Changing an antibody Fv against Chryseobacterium TonB

The target is the energy transducer TonB from an unclassified Chryseobacterium.

Target sequence: MQKRITLFIGILINFIVFAQTPSGVWRSSVIIPEEIFQKFGFTEAQLKTDTEPQFPGGIHILRMTVADKIDLGNVKSSKDRLKTTLYFVIESDGKISDVISIGDNDDFNKEGERIIKSIKNIWTPAKLNGEPVRFIYALPLTMAFE

Starting Fv, numbered sequentially along each chain: VH: QVQLQESGAEVMKPGASVKISCKATGYTDTPYTIEWVKQRPGHGLEWIGEIFPKKGFTYYNEKFKGKATFTADTSSNTAYMQLSSLTSEDSAVYYCARIDYYGEYWGQGTTLTVSS VL: DIELTQSPATLSVTPGDSVSLSCRASQSVSNELHWYQQKSHESPRLLIKYATTLVSGIPSRFSGSGSGTDFTLSINSVETEDFGMYFCQQSYSQEFTFGGGTKLEIK

Predicted complex (target, then binder):
């Protein structure tokens, strides 16, 4: 299955990547790689929901919680910038089932995954036609050091 | 109480860079962010992004990637935003705002004028 | 990006009038819609958080309602200090956005 942002301008523009705002799948600004869909057993259609998951207090609280909990002593840093994206499934009961990260620093990836697994808060799940459904949540993390 | 003081007004030429500071007094021990917001007359408010100064985490609005760069000096309780490659479109008032678990506190704004 | 459309652009009223300001989101933002006031030459001030929660220290004549895509800020019996700009802001998506604003001015 090819996982590319596709402009609806015929097959002649298969390699042009356009940001498109379809109702559902592209509510997040973060592109989810094909390997994440495969590893979590999702299709792109399953992310076409009426609402996305909500962390208690919202994304700002989630970001603040993750940033505060990361222990930089667990990360061997030789760069002034570290970047990862954390992918995790929010199940229909609001629990996180698993976490996969993609980034250039293995220690930073492992630390991000540890923190997500440690967060016990129950999410408001995604909904489709009034029913809770599972969803892939993507959380980018960028750390800039001086 | 937490108070934010931004650096003074700036007049810059196109193509230059500028660094706006946001100094906090009334420190607290709670996790917090510094948000950066742009306001042009008649154009409303635009969220530029945020920094979590304690650990240096940043998030940028896609529209401002490559334009804005956030840094912080926790020893002086000061956050910074650098704007690069200035154009007349960058002429605006720039606000910093601190958000923590207890409240939201705004700086007074920094007026930037970019003209030849 | 989630677009927030505020209406009307300008609202001219007499002190003592009651008014409602509208904010519409291009997609659901659940309850993650916040209201700000900005008086001339001042920084924005948070009035209502999470659609309906009045911020401590804000007069009770302000109230918020709505969820999903349609939100309303209500001011019961406008006072002279209430004139200025009002913005909605969403925190539902990872990139926060503001509405274009409603100017509340004296008739």
């Amino acid at each position: 299955m090819q996982k590319r942002i596709t402009l609806f301008i015929g097959i002649l523009i298969n390699f042009i990547v356009f940001a498109q705002t379809p109702s559902g799948v592209w509510r997040s600004s973060v592109i989810i790689p094909e390997e994440i869909f495969q590893k979590f057993g999702f299709t792109e259609a399953q992310l076409k929901t009426d609402t996305e998951p909500q962390f208690p207090g919202g994304i700002h609280i989630l970001r603040m919680t993750v940033a505060d909990k990361i222990d930089l002593g667990n990360v061997k840093s030789s760069k002034d910038r570290l970047k990862t994206t954390l992918y995790f499934v929010i199940e229909s009961d609001g629990k996180i089932s698993d976490v996969i990260s993609i980034g250039d620093n293995d220690d930073f990836n492992k630390e991000g995954e540890r923190i997500i697994k440690s967060i016990k808060n129950i999410w408001t799940p995604a909904k489709l036609n009034g029913e809770p459904v599972r969803f892939i949540y993507a959380l980018p993390l960028t750390m800039a050091f001086e | 109480q937490v108070q934010l003081q931004e650096s003074g007004a700036e007049v810059m030429k196109p193509g230059a860079s500028v660094k706006i500071s946001c100094k906090a007094t009334g420190y607290t021990d709670t996790p917090y962010t510094i948000e950066w917001v742009k306001q042009r007359p008649g154009h409303g408010l635009e969220w530029i992004g945020e920094i979590f100064p304690k650990k240096g985490f940043t998030y940028y609005n896609e529209k401002f990637k490559g334009k804005a760069t956030f840094t912080a000096d926790t020893s002086s309780n000061t956050a910074y935003m650098q704007l690069s490659s200035l154009t007349s479109e960058d002429s605006a008032v720039y606000y910093c705002a601190r958000i923590d678990y207890y409240g939201e506190y705004w700086g007074q704004g920094t007026t930037l004028t970019v003209s030849s | 990006d989630i677009e927030l459309t505020q209406s009307p652009a300008t609202l001219s009223v007499t002190p003592g009038d009651s008014v409602s300001l509208s904010c519409r989101a291009s997609q659901s933002v659940s309850n993650e819609l916040h209201w700000y006031q900005q008086k001339s030459h001042e920084s924005p001030r948070l009035l209502i958080k999470y659609a309906t929660t009045l911020v401590s220290g804000i007069p009770s004549r302000f109230s918020g309602s709505g969820s999903g895509t349609d939100f309303t800020l209500s001011i019961n019996s406008v006072e002279t200090e209430d004139f200025g700009m009002y913005f909605c802001q969403q925190s539902y998506s990872q990139e926060f956005t503001f509405g274009g604003g409603t100017k509340l001015e004296i008739k």

All structures and binding effects here are inferred by computation, and none is an experimental observation.

Round 1. The starting design is the first template, and the change is heavy K54→M, at a CDR-H2 lysine with no lasting target contact. Once it is in the sequence, predicted affinity is lower. Methionine finds no partner either, while the pose shifts, light Q27 leaves target R27, and light N31 loses its hydrogen bond to target Q54. The cost is probably indirect.

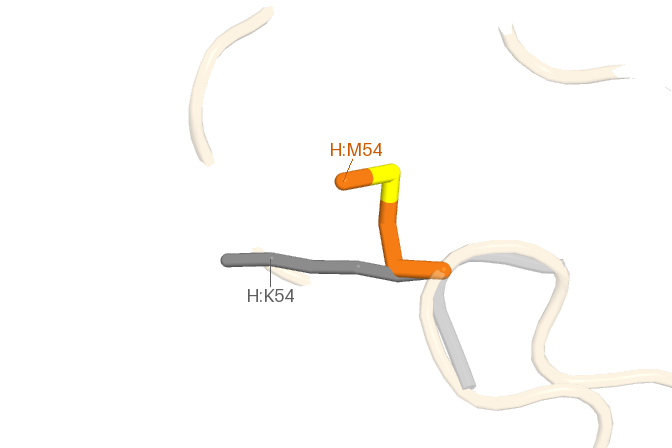
Heavy K54→M, with the old binder overlaid on the new pose, the old side chain gray and the new orange; target residues, blue in close-ups, are too distant to appear. In every panel, a dashed line is a polar contact in that particular model; a bond that most other predictions lack is treated as absent in the text.

Round 2. Light E32→Y replaces a CDR-L1 glutamate that touches and hydrogen-bonds to target Q54. Set against the template, the variant is a stronger predicted binder, and it becomes the new template. In a shifted pose, tyrosine lies against target Q54, G57 and G58 and bonds to the F55 backbone. Light Y92 and Q94 gain hydrogen bonds as light S30 and N31 lose theirs. Glycines leave backbone exposed, which probably suits a broad ring with a polar tip.

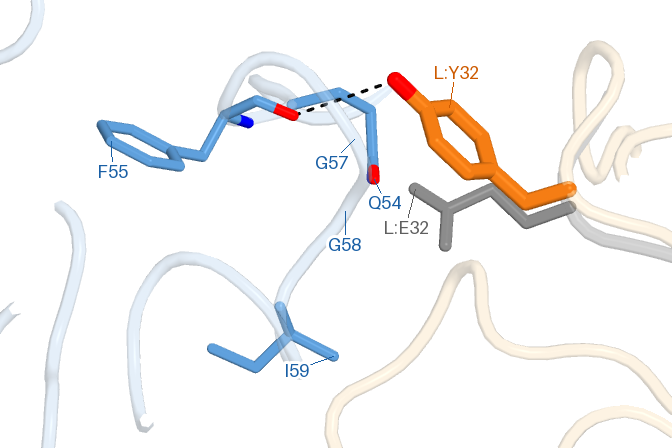
Light E32→Y beside target Q54, F55, G57, G58 and I59.

Round 3. Heavy P31→W, E50→K and Y59→D come with light Q94→M. The old residues contact, respectively, target D68; H60 and R63; R63 and L141; and I59, R63, Y137 and A138. In silico, affinity declines sharply. The Fv docks differently, with heavy D59 and light M94 at target F8. Putting lysine in place of the salt-bridge partner of target R63 is a plausible cause, though it is not isolated.

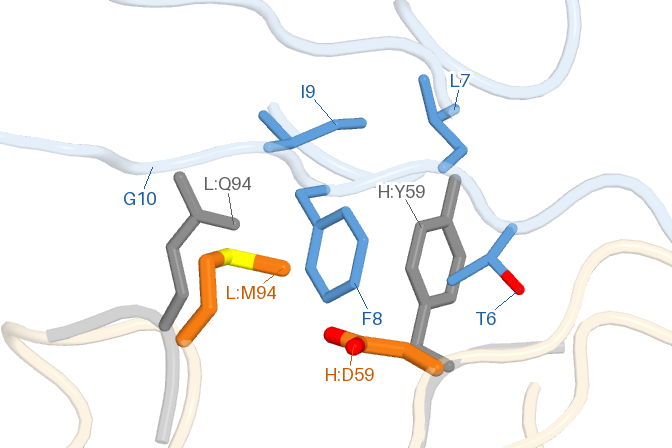
Light Q94→M and heavy Y59→D near target F8, I9 and G10, with the old binder overlaid on the new pose.

Round 4. Heavy T33→N and Y59→L join light Y32→H and F96→Q. The old heavy pair touches target H60, R63, M64 and L141, and the light pair covers much of target Q54 to H60. Together, the changes are predicted to make the Fv bind much worse. In a different pose, both heavy replacements only graze the target, light H32 meets target I59, and light Q96 is disengaged. Losing so much aromatic surface probably contributes.

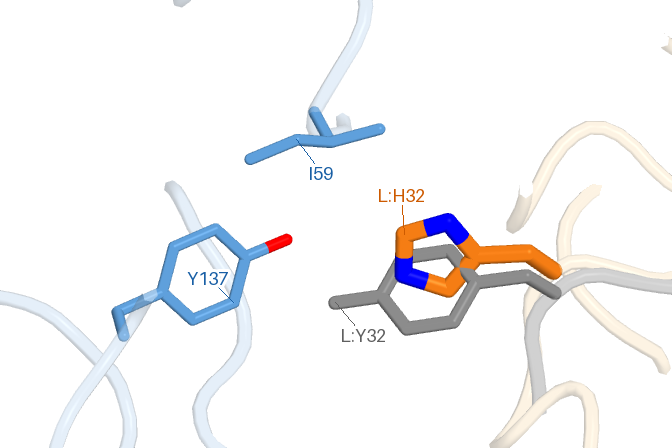
Light Y32→H near target I59 and Y137, with the old binder overlaid on the new pose.

Round 5. Light Y92→Q alters a CDR-L3 tyrosine that bonds to the target E52 backbone and holds target Q54 through packing and its own backbone. With glutamine in place, expected affinity is lower. The Q54 packing survives a shift in pose, but those hydrogen bonds go, as does the one from light Q94 to target Y137. Glutamine may lack the ring's reach and rigidity.

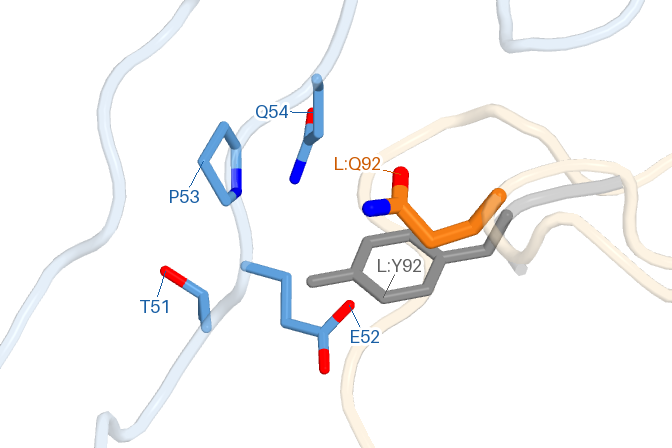
Light Y92→Q beside target T51, E52, P53 and Q54.

Round 6. Light Y32→D swaps the ring lying over target Q54, G57 and G58 for a short acid. The variant is modelled as a far weaker binder than the template. Aspartate only brushes target Q54, the bond to the F55 backbone disappears, and hydrogen bonds elsewhere break as the pose shifts. Both acids tried here trail tyrosine, suggesting that this patch prefers a large neutral surface.

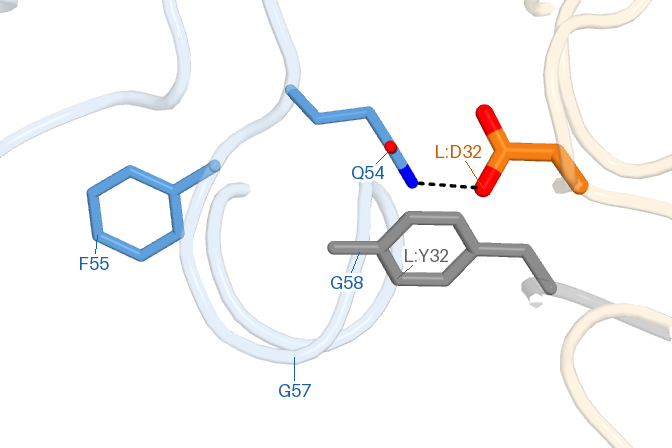
Light Y32→D beside target Q54, F55, G57 and G58.

Round 7. Heavy K55→R, G56→I and Y101→R accompany light Y92→T. In order, the originals engage target A67, D68, I70 and L72; the A144 backbone; M64; and E52 and Q54. Computed affinity falls steeply. Heavy R55 and I56 stay engaged, but heavy R101 loses contact, light T92 only skims target I59, and contacts to target H60 vanish. The loss of light Y92 is a suspect, given round 5, but the blame cannot be divided.

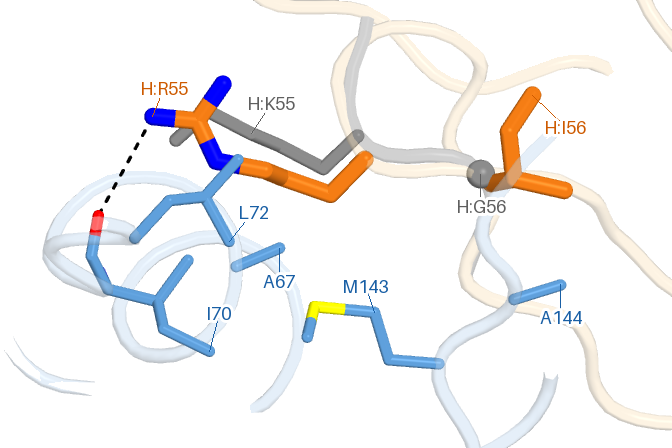
Heavy K55→R and G56→I near target I70, L72 and A144, with the old binder overlaid on the new pose.

Round 8. Light Q94→V changes a CDR-L3 residue that rests on target I59 and hydrogen-bonds with target R63, Y137 and A138. This makes predicted binding much worse. Valine sits at target I16 instead, and light Y32 loses its hold on target F55 and G57. Valine's side chain cannot form hydrogen bonds, so a polar anchor for the light chain has probably gone.

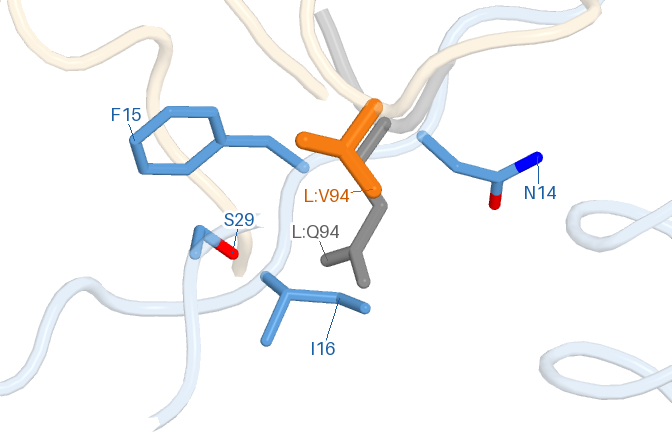
Light Q94→V near target N14, F15, I16 and S29, with the old binder overlaid on the new pose.

Round 9. Heavy Y59→L replaces a CDR-H2 ring lying against target R63 and L141. Once leucine is in, predicted affinity is far lower. It makes no stable contact, and the Fv adopts another pose. Hydrophobicity alone seems insufficient, perhaps because an aromatic face suits the target arginine better than a branched aliphatic group does.

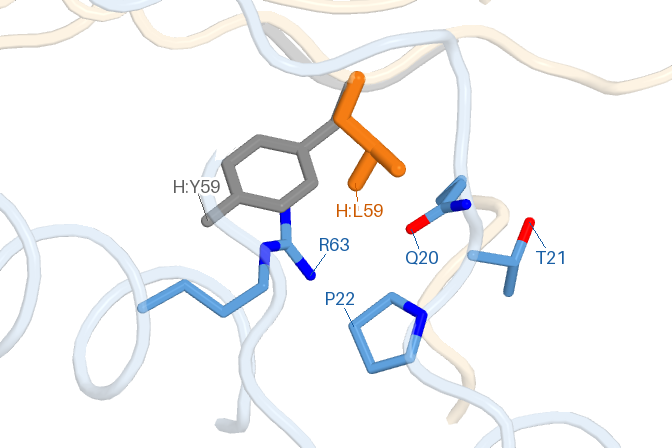
Heavy Y59→L with target Q20, T21, P22 and R63, the old binder overlaid on the new pose.

Round 10. Heavy K55→M and F57→H come with light Y50→K and Q94→V. Heavy K55 bonds to the backbone around target A67, and heavy F57 nestles among target A67, I70, F108 and M143. Light Y50 holds target G57, while light Q94 has the contacts given in round 8. Against the template, this is a far weaker predicted binder. Its placement is too uncertain to read contacts from, though light Q94→V was already costly alone.

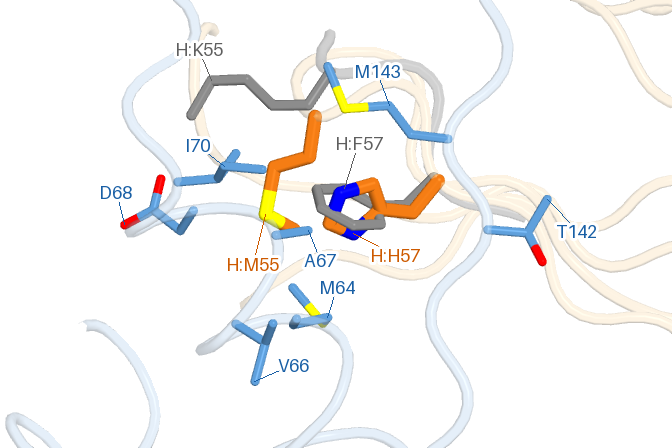
Heavy F57→H and K55→M overlaid on the earlier design's pose, near target A67, D68, I70 and M143.

Round 11. Heavy F57→H is combined with light S91→G, Y92→L and F96→A. Heavy F57 occupies the hydrophobic patch just described, and the light residues touch target E52, Q54, I59 and H60 between them. In silico, affinity drops a long way. No reliable docking emerges, so contacts cannot explain it, but replacing several interface aromatics at once is a likely burden.

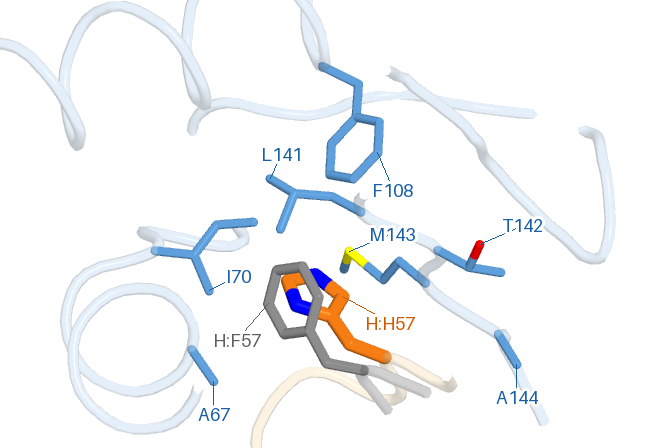
Heavy F57→H overlaid on the earlier design's pose, near target A67, I70, F108 and M143.

Round 12. Heavy Y101→N changes a CDR-H3 tyrosine resting on target M64. The Fv is expected to bind about as well as before, and the template stays. The pose shifts and asparagine makes no lasting contact, which suggests that the ring contributes little in this template.

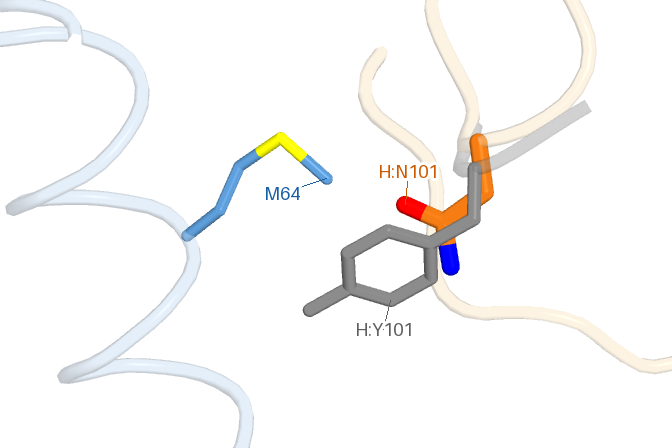
Heavy Y101→N beside target M64.

Round 13. Heavy F52→H alters a CDR-H2 ring touching target A67 and D68. With histidine there, predicted affinity is much higher, and this becomes the template. Histidine keeps only the A67 contact. As the pose shifts, heavy K55 settles against target A67, heavy E50 loses its bond to target H60, and heavy E62 leaves target S29. A smaller polar ring may be more comfortable near acidic target D68, but the contacts do not explain so large a gain.

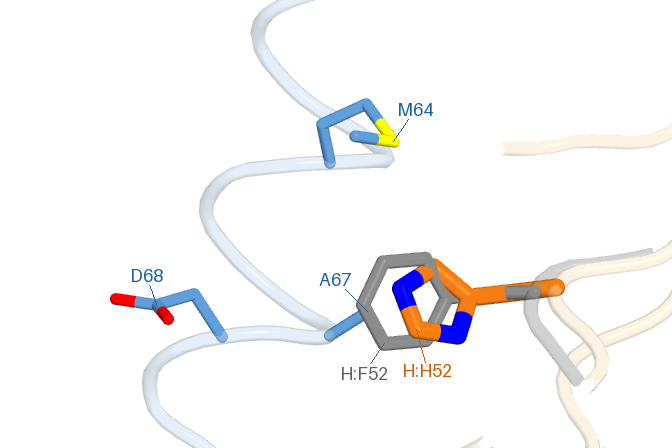
Heavy F52→H beside target M64, A67 and D68.

Round 14. Heavy H52→R joins light S28→G, Y50→S and Y92→D. The originals meet, respectively, target A67; T51, faintly; G57; and E52 and Q54. The variant is computed to be a much weaker binder than the template. It has no dependable pose. Lost tyrosine contacts and a new acid near target E52 are possible reasons, neither tested alone here.

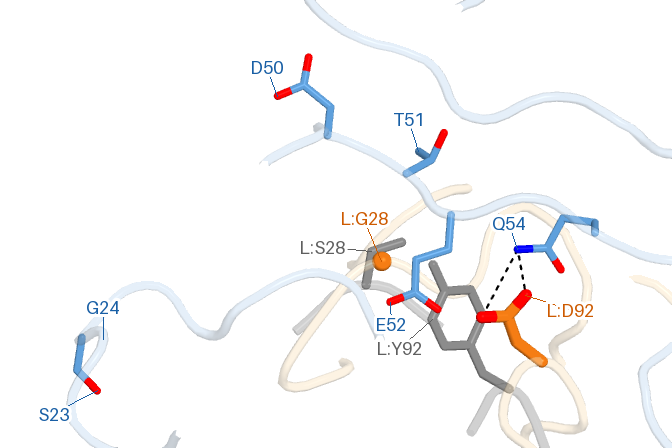
Light Y92→D and S28→G near target D50, T51, E52 and Q54.

Round 15. The changes are light Q27→F, S30→G, S91→R and E95→V. The first two positions have no stable contact, and the others just brush target I59 and S29, respectively. In silico, affinity improves, and all four enter the template. Light F27 spreads over target V25, R27, D50 and T51, light R91 grazes target I59 and H60, and light G30 and V95 stay clear. Heavy Y101 gains packing with target I61 and light Y92 with target E52, while light Q94 loses its bond to target Y137. The surface buried by phenylalanine is a plausible reason, but credit belongs to the set.

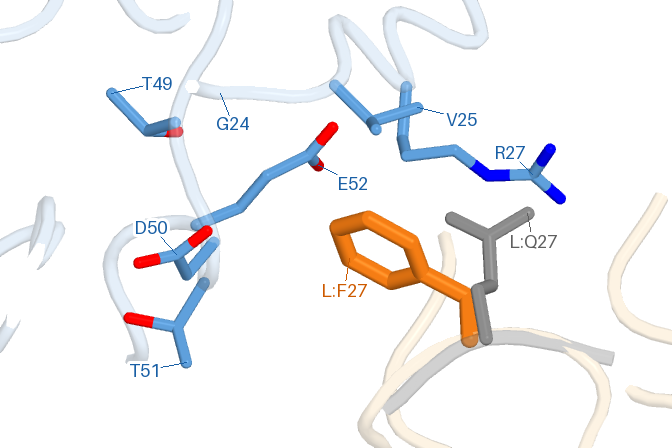
Light Q27→F beside target V25, R27, D50 and T51.

Round 16. Heavy K55→I replaces a lysine that now lies along target A67 and I70 and bonds to the A67 backbone. The change makes essentially no difference to predicted binding and is not kept. Isoleucine gives up the bond but additionally reaches target L72 and M143, and heavy F57 picks up target V66. The extra hydrophobic contact may offset the polar loss.

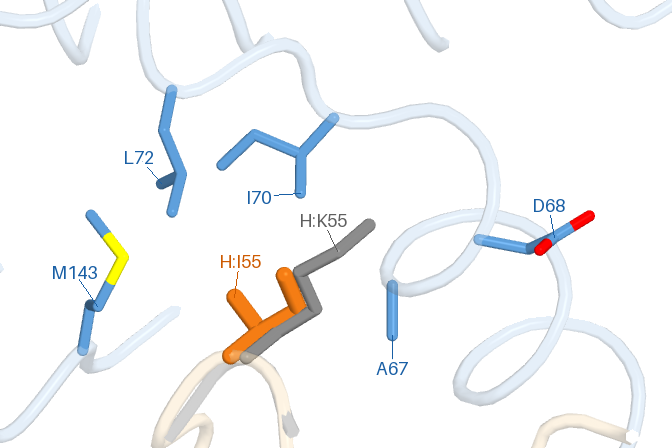
Heavy K55→I beside target A67, I70, L72 and M143.

The best design is the round 15 template, predicted to bind far better than the start, with a confidently modelled interface. It carries heavy F52→H and light Q27→F, S30→G, E32→Y, S91→R and E95→V.

Final sequence: VH: QVQLQESGAEVMKPGASVKISCKATGYTDTPYTIEWVKQRPGHGLEWIGEIHPKKGFTYYNEKFKGKATFTADTSSNTAYMQLSSLTSEDSAVYYCARIDYYGEYWGQGTTLTVSS VL: DIELTQSPATLSVTPGDSVSLSCRASFSVGNYLHWYQQKSHESPRLLIKYATTLVSGIPSRFSGSGSGTDFTLSINSVETEDFGMYFCQQRYSQVFTFGGGTKLEIK

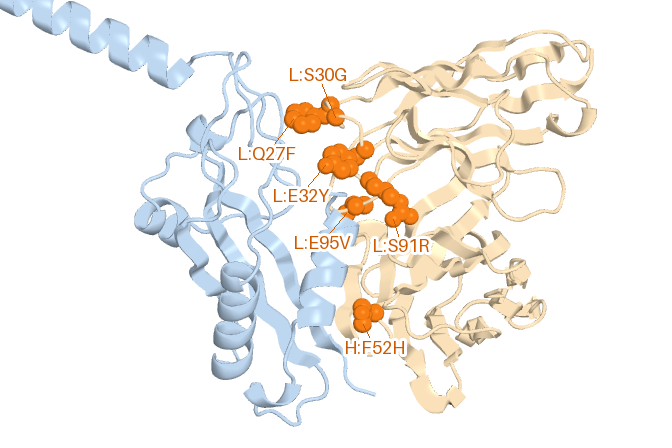
The final complex, with the target pale blue, the binder pale orange and side chains that differ from the start as orange spheres.

The predictions favor an interface carried mainly by CDR-H2 and the light-chain loops. On the light side, they favor tyrosines at 32 and 92, which cover the target stretch from E52 to G58 and bond to its backbone, and a hydrogen-bonding glutamine at 94. Aromatics at light 27, 50 and 96 also look useful, though they were only changed in groups.

On the heavy side, they favor histidine over phenylalanine at 52, and tyrosine at 59 against target R63. The modelled contacts also support an acid at heavy 50 for that arginine, a hydrophobic ring at heavy 57, and backbone pairing of heavy G56 and T58 with target A144 and T142. Heavy 55 tolerates isoleucine, and heavy 101 tolerated asparagine in an earlier template. The changes to avoid, by these predictions, are acids at light 32, glutamine at light 92, valine at light 94, methionine at heavy 54, leucine at heavy 59, and stripping several contacting aromatics at once.